The target is a cyclic nucleotide-binding domain-containing protein from Chloroflexota.

Target sequence: MAASPKFRQRYGKSQVIFEEGSIGSEMYLIHSGRVLLSVRRNETEQTPLVVLNPGDFFGEMALVDDSPRSTTAAAVEDDTELIVIDRPRFLFMVRQQPEFALSLMHTLCQRLRDMDKRLSPDGASS

Starting binder, a 64-residue minibinder: GETAEEFVDRLLREAAAARDPGLRRRLMRLALVTVYEIPADSPEEARRHVRRVTARLREIEAAQ

Predicted complex (target, then binder):
Amino acid sequence: MAASPKFRQRYGKSQVIFEEGSIGSEMYLIHSGRVLLSVRRNETEQTPLVVLNPGDFFGEMALVDDSPRSTTAAAVEDDTELIVIDRPRFLFMVRQQPEFALSLMHTLCQRLRDMDKRLSPDGASS
Amino acid sequence: GETAEEFVDRLLREAAAARDPGLRRRLMRLALVTVYEIPADSPEEARRHVRRVTARLREIEAAQ
């Protein structure tokens, strides 16, 4: 088993990390800075979905199931640093630290619950 | 600046002090990932860093 090399990428304000519909297999963890996820409204406009903070992750769906990128990800500010996690590194980390997998699942479950609230008005209101 | 080990140790201290579960979870996740950036002269030393971080995370969770 090869040691996990350090993979860091630095982005400037408004720089795109990946675009909706593109092919990729890496997920990203935010080391510092912030990332905006958005989706295409039309050819020239994006609908913002969420701003992610240090410790948040994105791009995991493509890593897990090989689907195209479901959102566009862009850095919100200069000196945004991301840790790049490809599939071999992901599997290595899960094997060494099962807690890593539970942490991801916990967040994914929360995202599913948030989606359910948006589809069920009585769950979201008052 | 701050070394990788100092960064991980700070994350663990901040996670232990965090009152918001969401923030605590993000800090702990970042520590789990960045522990691999701590320089190690051998695979055994790297595993010691991983075990130390994991043990601290379990303590933080148990203290809730």
């Amino acid at each position: 088993m090869a040691a996990s090399p350090k993979f860091r990428q630095r982005y400037g304000k408004s720089q795109v990390i990946f675009e909706e519909g593109s092919i990729g297999s890496e997920m990203y963890l935010i080391h510092s800075g912030r990332v905006l996820l958005s989706v295409r409204r039309n050819e020239t406009e994006q609908t913002p979905l969420v701003v992610l903070n240090p410790g948040d992750f994105f791009g995991e769906m493509a890593l897990v199931d090989d689907s195209p990128r479901s959102t566009t990800a862009a850095a919100v500010e200069d000196d945004t640093e991301l840790i790049v996690i490809d599939r071999p590194r992901f599997l290595f980390m899960v094997r060494q630290q099962p807690e890593f997998a539970l942490s991801l699942m916990h967040t994914l479950c929360q995202r599913l619950r948030d989606m359910d609230k948006r589809l069920s008005p009585d769950g979201a209101s008052s | 600046g701050e070394t990788a080990e100092e960064f991980v140790d700070r994350l663990l201290r901040e996670a232990a002090a965090a009152r918001d579960p969401g923030l605590r979870r993000r800090l702990m996740r970042l520590a789990l990932v960045t522990v691999y950036e701590i320089p190690a002269d051998s695979p055994e030393e790297a595993r010691r860093h991983v075990r130390r971080v994991t043990a601290r995370l379990r303590e933080i969770e148990a203290a809730q």

Every structure and binding effect described here was computed, not measured at the bench.

The first round took the starting design as the incumbent and introduced Arg29Met in the binder's second helix. Arg29 lay against the target's Leu29 and Phe57, and its side chain hydrogen-bonded to Ser103, Thr107 and the backbone of Gly55 and Ser103. Once Arg29Met was in the sequence, affinity was predicted to be far lower. The model settled on no clear placement for the variant, so there were no new contacts to read. Methionine cannot make arginine's hydrogen bonds, which probably contributed. The incumbent stayed.

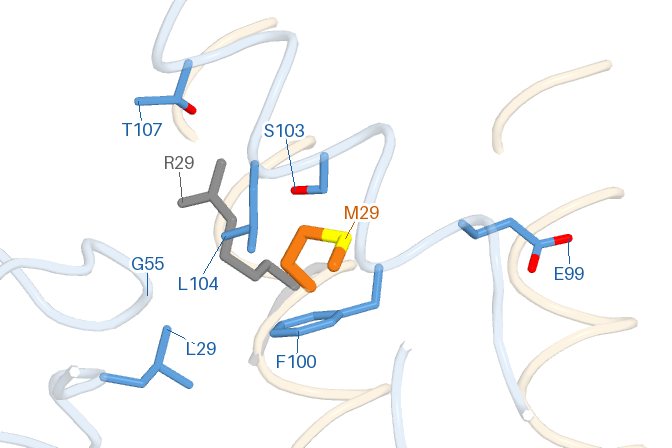
Arg29Met laid onto the earlier design's pose, near target residues Leu29, Gly55, Ser103 and Thr107, with the old side chain in gray, the new one in orange and the target's residues in blue. These views use one predicted model apiece and draw its polar contacts as dashes; a bond that most other predictions lack is treated as absent in the text.

The next round tried Arg25Lys, also in helix 2. Arg25 hydrogen-bonded to the target's His106, on a helix, and lay against the same residue. Carrying Arg25Lys, the binder was predicted to attach far less firmly. Again the model gave no dependable arrangement. Lysine keeps the positive charge, so charge alone does not seem to be enough here. The incumbent was kept.

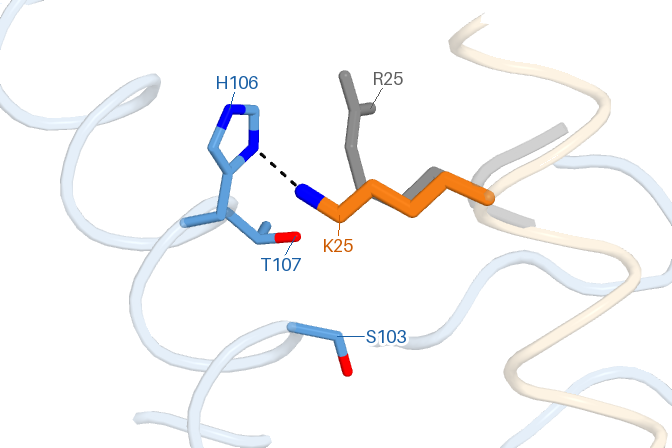
Arg25Lys beside target residues Ser103, His106 and Thr107.

Round three returned to position 29 with Arg29Lys, replacing the same arginine and its contacts with Leu29, Phe57, Gly55, Ser103 and Thr107. So, the Arg29Lys variant versus the incumbent: the variant was predicted to bind much weaker. No trustworthy pose emerged. Lysine has fewer hydrogen-bonding groups than arginine and may not have replaced its whole network. The starting design remained the incumbent.

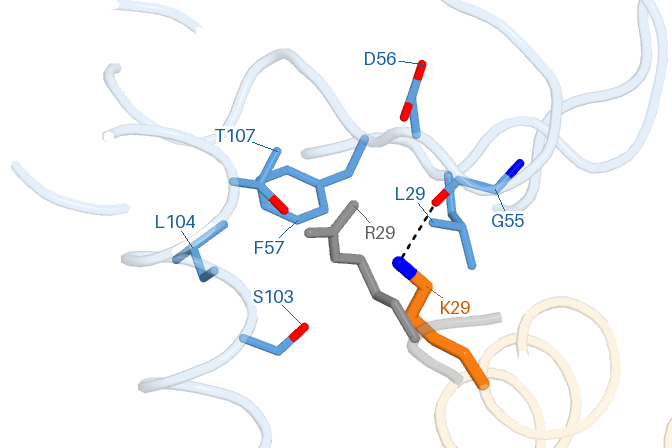
Arg29Lys near target residues Leu29, Gly55, Phe57, Ser103 and Thr107.

Round four made Leu32Val in helix 2. Leu32 touched the target's Gln97, Glu99 and Phe100, and its backbone hydrogen-bonded to Gln97. Once Leu32Val was in the sequence, affinity was predicted to be far lower. Val32 still met Gln97 and Phe100, but the contact with Glu99 and the backbone hydrogen bond were gone. Elsewhere, the binder's Val33 gained Ile85 and Thr54 gained a hydrogen bond to Gln97, while Arg25 lost its hydrogen bond to His106 and Tyr36 its packing against Gln97. Valine's smaller side chain probably covered less of the surface. The mutation was dropped.

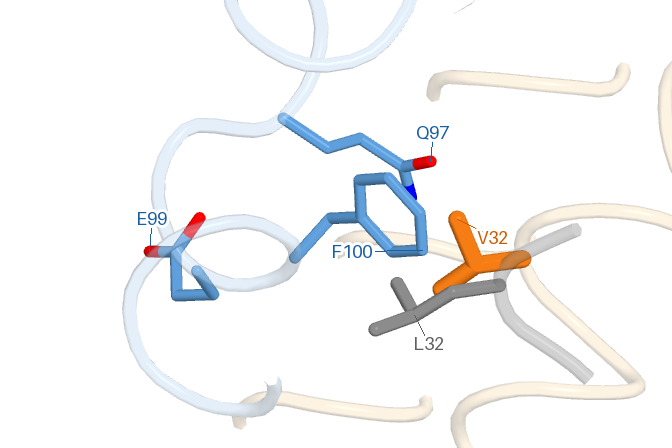
Leu32Val beside target residues Gln97, Glu99 and Phe100.

Round five introduced Thr34Leu. Thr34, in helix 2, only grazed the target's His31 and Ile83, which sit on strands. Carrying Thr34Leu, the binder was predicted to attach more firmly. Leu34 rested properly against both residues. Its larger, nonpolar side chain likely suits Ile83 better than threonine's. Thr34Leu was carried forward in a new incumbent.

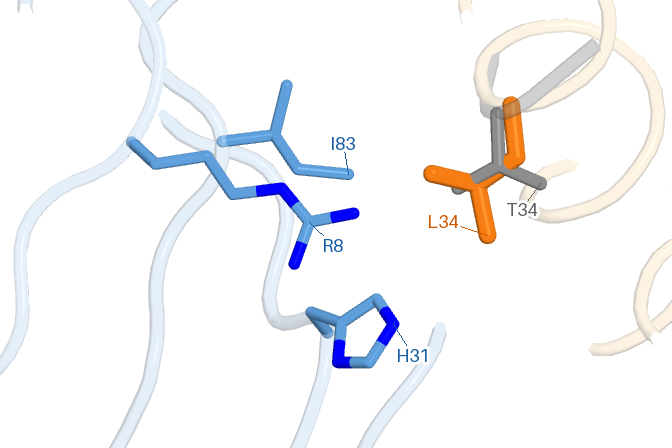
Thr34Leu near target residues Arg8, His31 and Ile83.

Round six repeated Arg25Lys, now alongside Leu34. Arg25 was still hydrogen-bonded to His106 and in contact with it. So, the Arg25Lys variant versus the incumbent: the variant was predicted to bind weaker. This time there was a pose to inspect, and Lys25 made only faint contact with His106 and Thr107. The lost hydrogen bond is a likely reason. Arg25 was retained.

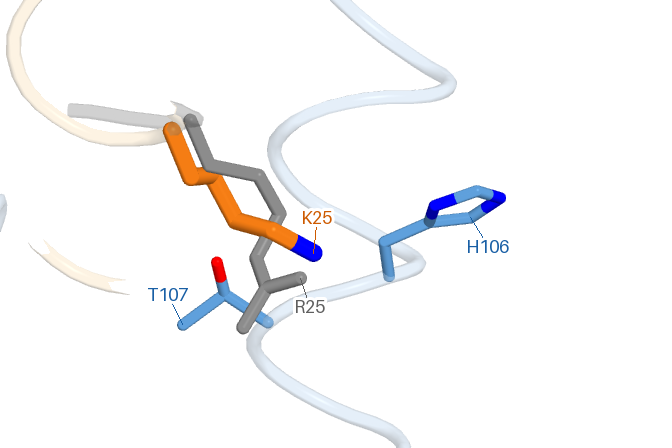
Arg25Lys, in the background with Leu34, beside target residues His106 and Thr107.

Round seven tested Arg29Gln, removing the arginine that touched Leu29 and Phe57 and hydrogen-bonded to Gly55, Ser103 and Thr107. Once Arg29Gln was in the sequence, affinity was predicted to be far lower. Gln29 only brushed Phe57 and Ser103, and the whole binder shifted. Binder residues Glu2 and Phe7 gained contacts with Arg8, Glu2 through a salt bridge, and Ala4 now touched the binder's own Phe7. Arg25 lost its packing against His106, Arg26 against Asp56 and Leu30 against Gly55. Glutamine is shorter than arginine and still polar, so it probably replaced neither the hydrogen bonds nor the nonpolar contact. The incumbent stood.

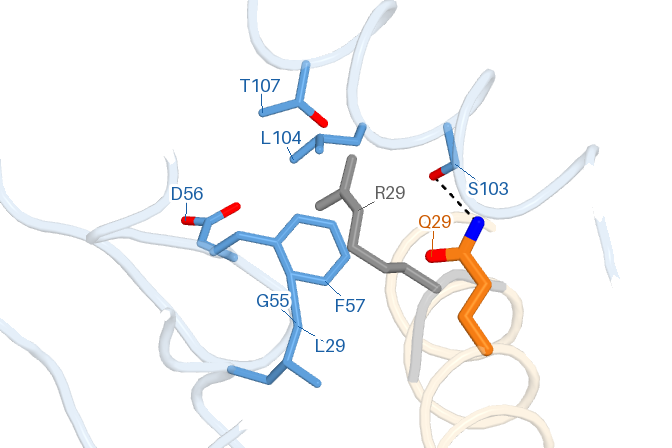
Arg29Gln near target residues Leu29, Gly55, Phe57, Ser103 and Thr107.

Round eight moved to helix 3 with Arg47Thr. Arg47 had only a marginal contact with the target's Gln96. Carrying Arg47Thr, the binder was predicted to attach with about equal firmness. Thr47 had no steady contact with the target, and there was little to lose. The mutation was not adopted.

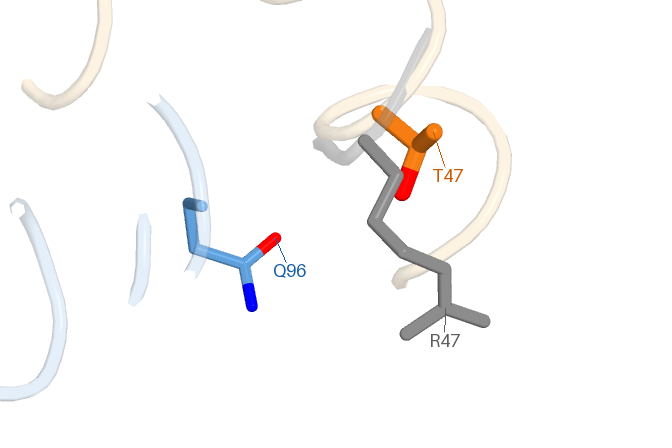
Arg47Thr beside target residue Gln96.

Round nine tried Val33Met, in helix 2. Val33 sat among five nonpolar target residues: Leu29, Ile83, Ile85, Met93 and Phe100. So, the Val33Met variant versus the incumbent: the variant was predicted to bind much weaker. The model found no convincing placement. Methionine is also nonpolar, so its greater length, rather than its polarity, may be the problem. Val33 was kept.

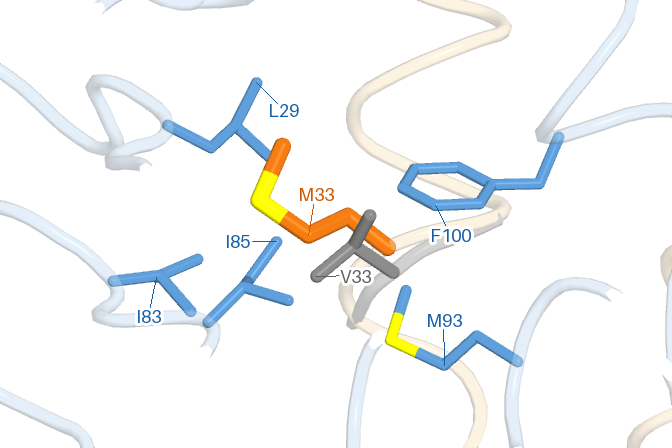
Val33Met laid onto the earlier design's pose, near target residues Leu29, Ile83, Ile85, Met93 and Phe100.

Round ten swapped the newer leucine through Leu34Asn, at the site touching His31 and Ile83. Once Leu34Asn was in the sequence, affinity was predicted to be lower. Asn34 hydrogen-bonded to the target's Arg8 but gave up both earlier contacts, while the binder's Arg29 gained contact with Phe100 and Leu104. A polar side chain probably suits Ile83 poorly, and the gains did not make up for that. Leu34 remained.

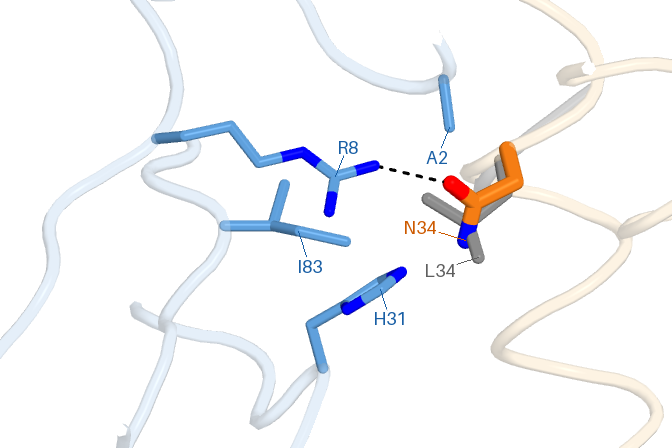
Leu34Asn near target residues Arg8, His31 and Ile83.

Round eleven made Arg25Phe, again replacing the hydrogen bond and packing at His106. Carrying Arg25Phe, the binder was predicted to attach far less firmly. Phe25 lay against Ser103 and His106, but Val50 lost its contact with Gln97 and Arg58 its salt bridge with Glu99, both in helix 3. Phenylalanine cannot form a side-chain hydrogen bond like arginine's, a likely part of the cost. The incumbent was unchanged.

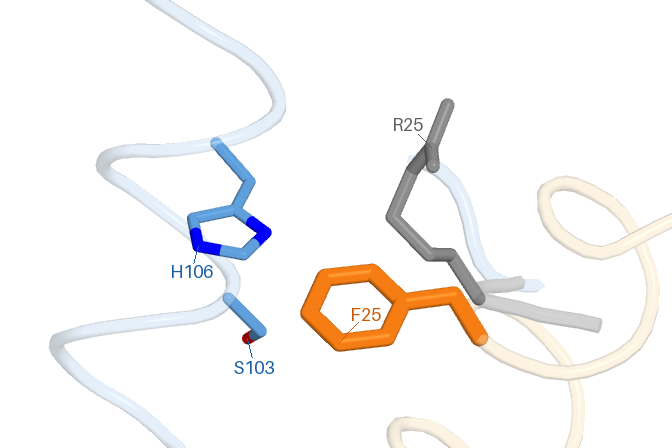
Arg25Phe beside target residues Ser103 and His106.

Round twelve put another aromatic residue there, Arg25Tyr, in place of the arginine bonded to His106. So, the Arg25Tyr variant versus the incumbent: the variant was predicted to bind weaker. Tyr25 packed against His106 without a hydrogen bond, and the binder's Tyr36 lost contact with Met93. As with lysine and phenylalanine, the missing hydrogen bond is a plausible cause. Arg25 stayed.

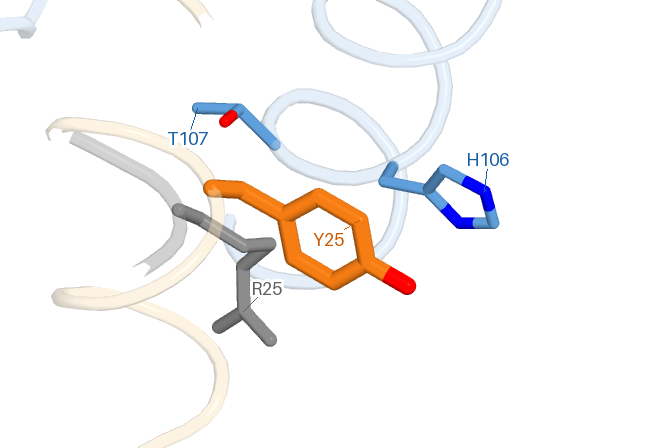
Arg25Tyr beside target residues His106 and Thr107.

Round thirteen revisited Arg29Met, this time with Leu34 present. Arg29 still had its hydrogen bonds to Gly55, Ser103 and Thr107 and its contacts with Leu29 and Phe57. Once Arg29Met was in the sequence, affinity was predicted to be higher. Met29 lay against Leu29, Phe57, Phe100, Ser103 and Leu104. Its nonpolar side chain probably suits this largely nonpolar group. The contacts do not explain why the same mutation fared so differently without Leu34. Met29 joined Leu34 in the new incumbent.

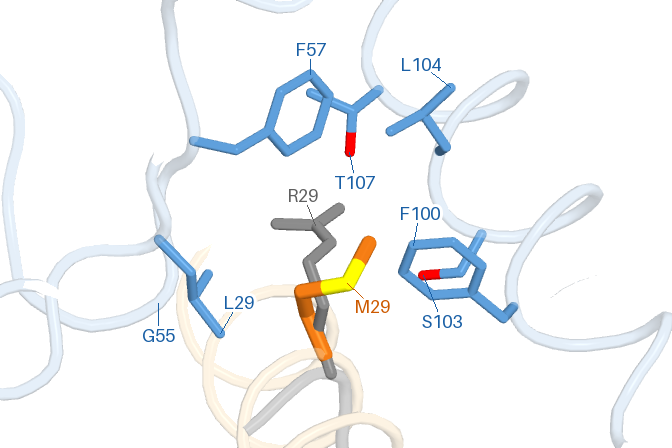
Arg29Met, in the background with Leu34, near target residues Leu29, Phe57, Phe100, Ser103 and Leu104.

Round fourteen tested Tyr36Phe in helix 2. Tyr36 touched the target's Phe92, Met93 and Gln97, and hydrogen-bonded to Gln97. Carrying Tyr36Phe, the binder was predicted to attach far less firmly. No reliable pose was found. Phenylalanine keeps an aromatic ring but lacks the hydroxyl, so losing the hydrogen bond may have mattered, though it hardly accounts for the whole collapse. Tyr36 was kept.

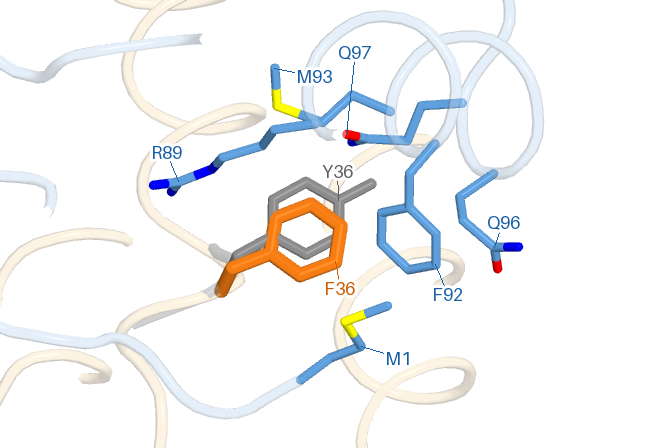
Tyr36Phe laid onto the earlier design's pose, near target residues Phe92, Met93, Gln96 and Gln97.

Round fifteen turned to helix 1 with Phe7Glu. Phe7 packed against the target's His31. So, the Phe7Glu variant versus the incumbent: the variant was predicted to bind tighter. Glu7 hydrogen-bonded to His31, while Val33 lost its contact with Met93. A polar, acidic side chain probably suits histidine better here than a purely nonpolar one. Glu7 was carried forward with Leu34 and Met29.

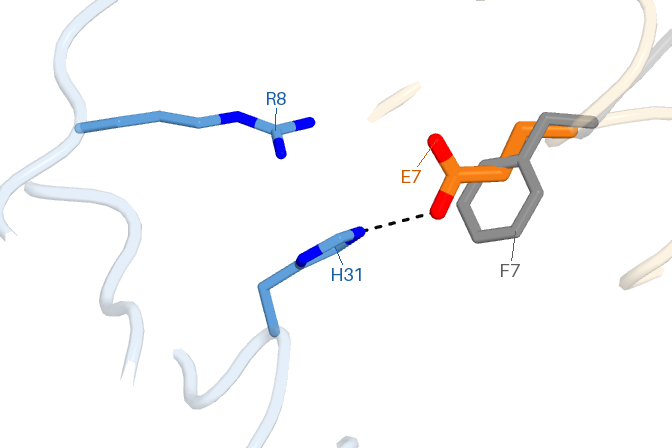
Phe7Glu near target residues Arg8 and His31.

Round sixteen made Val50Leu in helix 3, where Val50 touched the target's Gln97. Once Val50Leu was in the sequence, affinity was predicted to be about unchanged. Leu50 reached both Gln96 and Gln97, and Val33 regained Met93. The extra contacts brought no clear predicted benefit, and nothing in them says why. Val50 stayed.

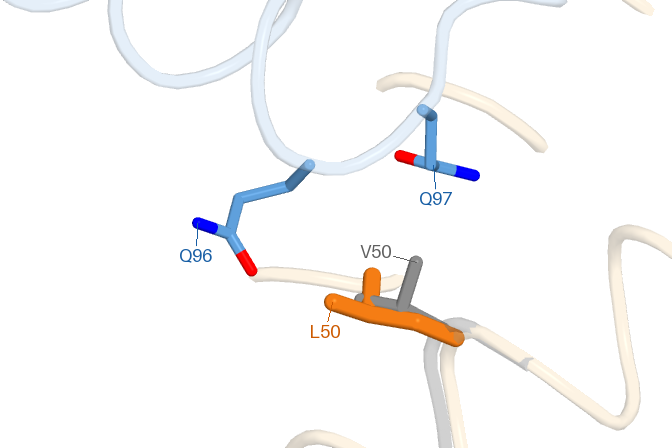
Val50Leu beside target residues Gln96 and Gln97.

Round seventeen tried Tyr36Ala, removing the side chain that touched Phe92 and Met93 and hydrogen-bonded to Gln97. Carrying Tyr36Ala, the binder was predicted to attach less firmly. Ala36 had only a slight contact with the target's Ala2. Leu32 gained a backbone hydrogen bond to Gln97 and Val33 a contact with Met93. Alanine is probably too small to replace tyrosine's contacts. Why it was predicted to cost less than phenylalanine is unclear, though Glu7 was absent in that earlier test. Tyr36 was retained.

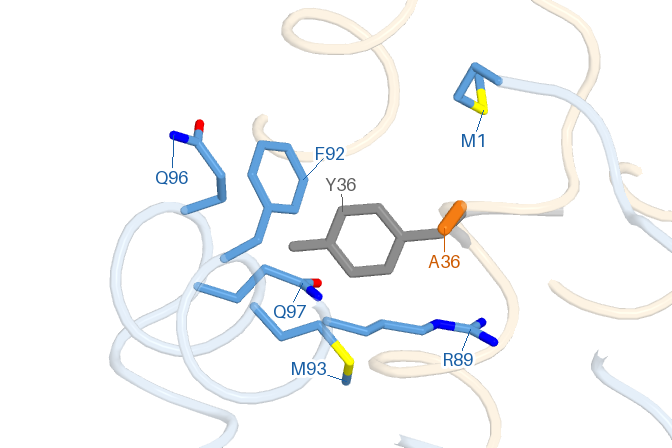
Tyr36Ala near target residues Phe92, Met93, Gln96 and Gln97.

Round eighteen made Leu32Asp, at a position then resting against the target's Glu99. So, the Leu32Asp variant versus the incumbent: the variant was predicted to bind much weaker. Asp32 hydrogen-bonded to Gln97, but the binder shifted. Val33 gained Met93 and lost Phe100, Arg26 lost Pro54, and Met29 lost Ser103. A negative charge placed near Glu99 is probably unfavorable. Leu32 stayed.

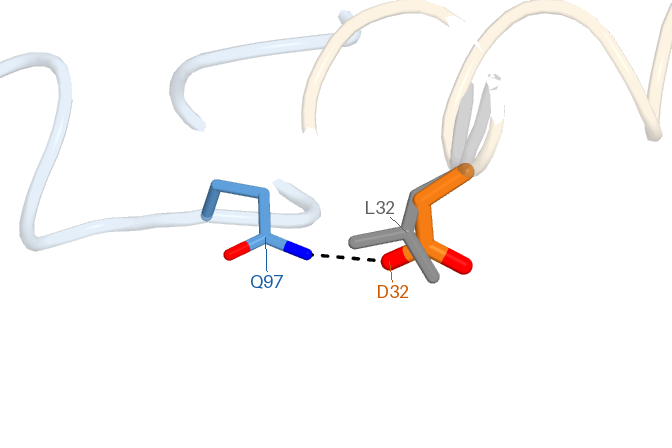
Leu32Asp beside target residue Gln97, with the old binder laid onto the new pose.

The overall best was therefore the design from round fifteen, carrying Thr34Leu, Arg29Met and Phe7Glu. It was predicted to bind far better than the start, through a confidently modelled interface.

Final design: GETAEEEVDRLLREAAAARDPGLRRRLMMLALVLVYEIPADSPEEARRHVRRVTARLREIEAAQ

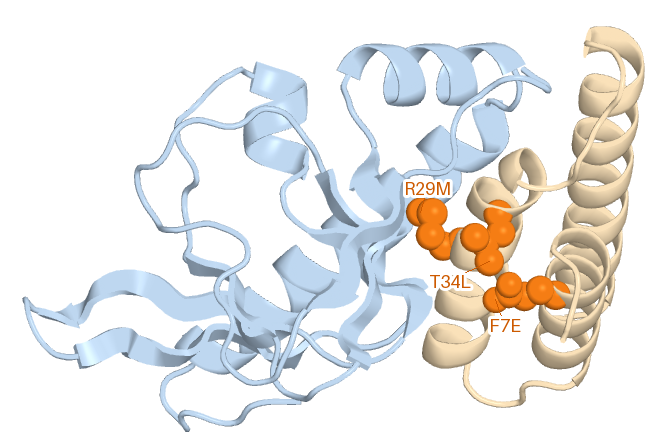
The whole final complex, with the target in pale blue, the binder in pale orange and the side chains changed from the start, Glu7, Met29 and Leu34, as orange spheres.

For this target, the predictions favor a binder whose second helix carries most of the interface. At its center they favor compact Val33 against Leu29, Ile83, Ile85 and Phe100, with Leu34 against His31 and Ile83. Asparagine at 34 was predicted to be worse than leucine, and methionine at 33 much worse than valine. Position 29 favors methionine, but only with Leu34 present; without it, the same change was predicted to be harmful. Glutamine did poorly there too, as did lysine, though lysine was never tried beside Leu34.

Around that core, the predictions favor specific polar contacts. Arg25 should be kept for His106, since lysine, phenylalanine and tyrosine all fell short. Tyr36 combines packing against Phe92 and Met93 with a hydrogen bond to Gln97, and neither phenylalanine nor alanine replaced it. Leu32 is best left alone: valine was predicted to be costly, and so was aspartate, with its charge near Glu99. In helix 1, glutamate at 7 was favored over phenylalanine opposite His31.

Helix 3 looks more forgiving at positions 47 and 50, where the changes tried made little predicted difference. Arg26, Leu30, Glu37, Thr54 and Arg58 also touch the target in the final model, but none was mutated, so their importance remains open.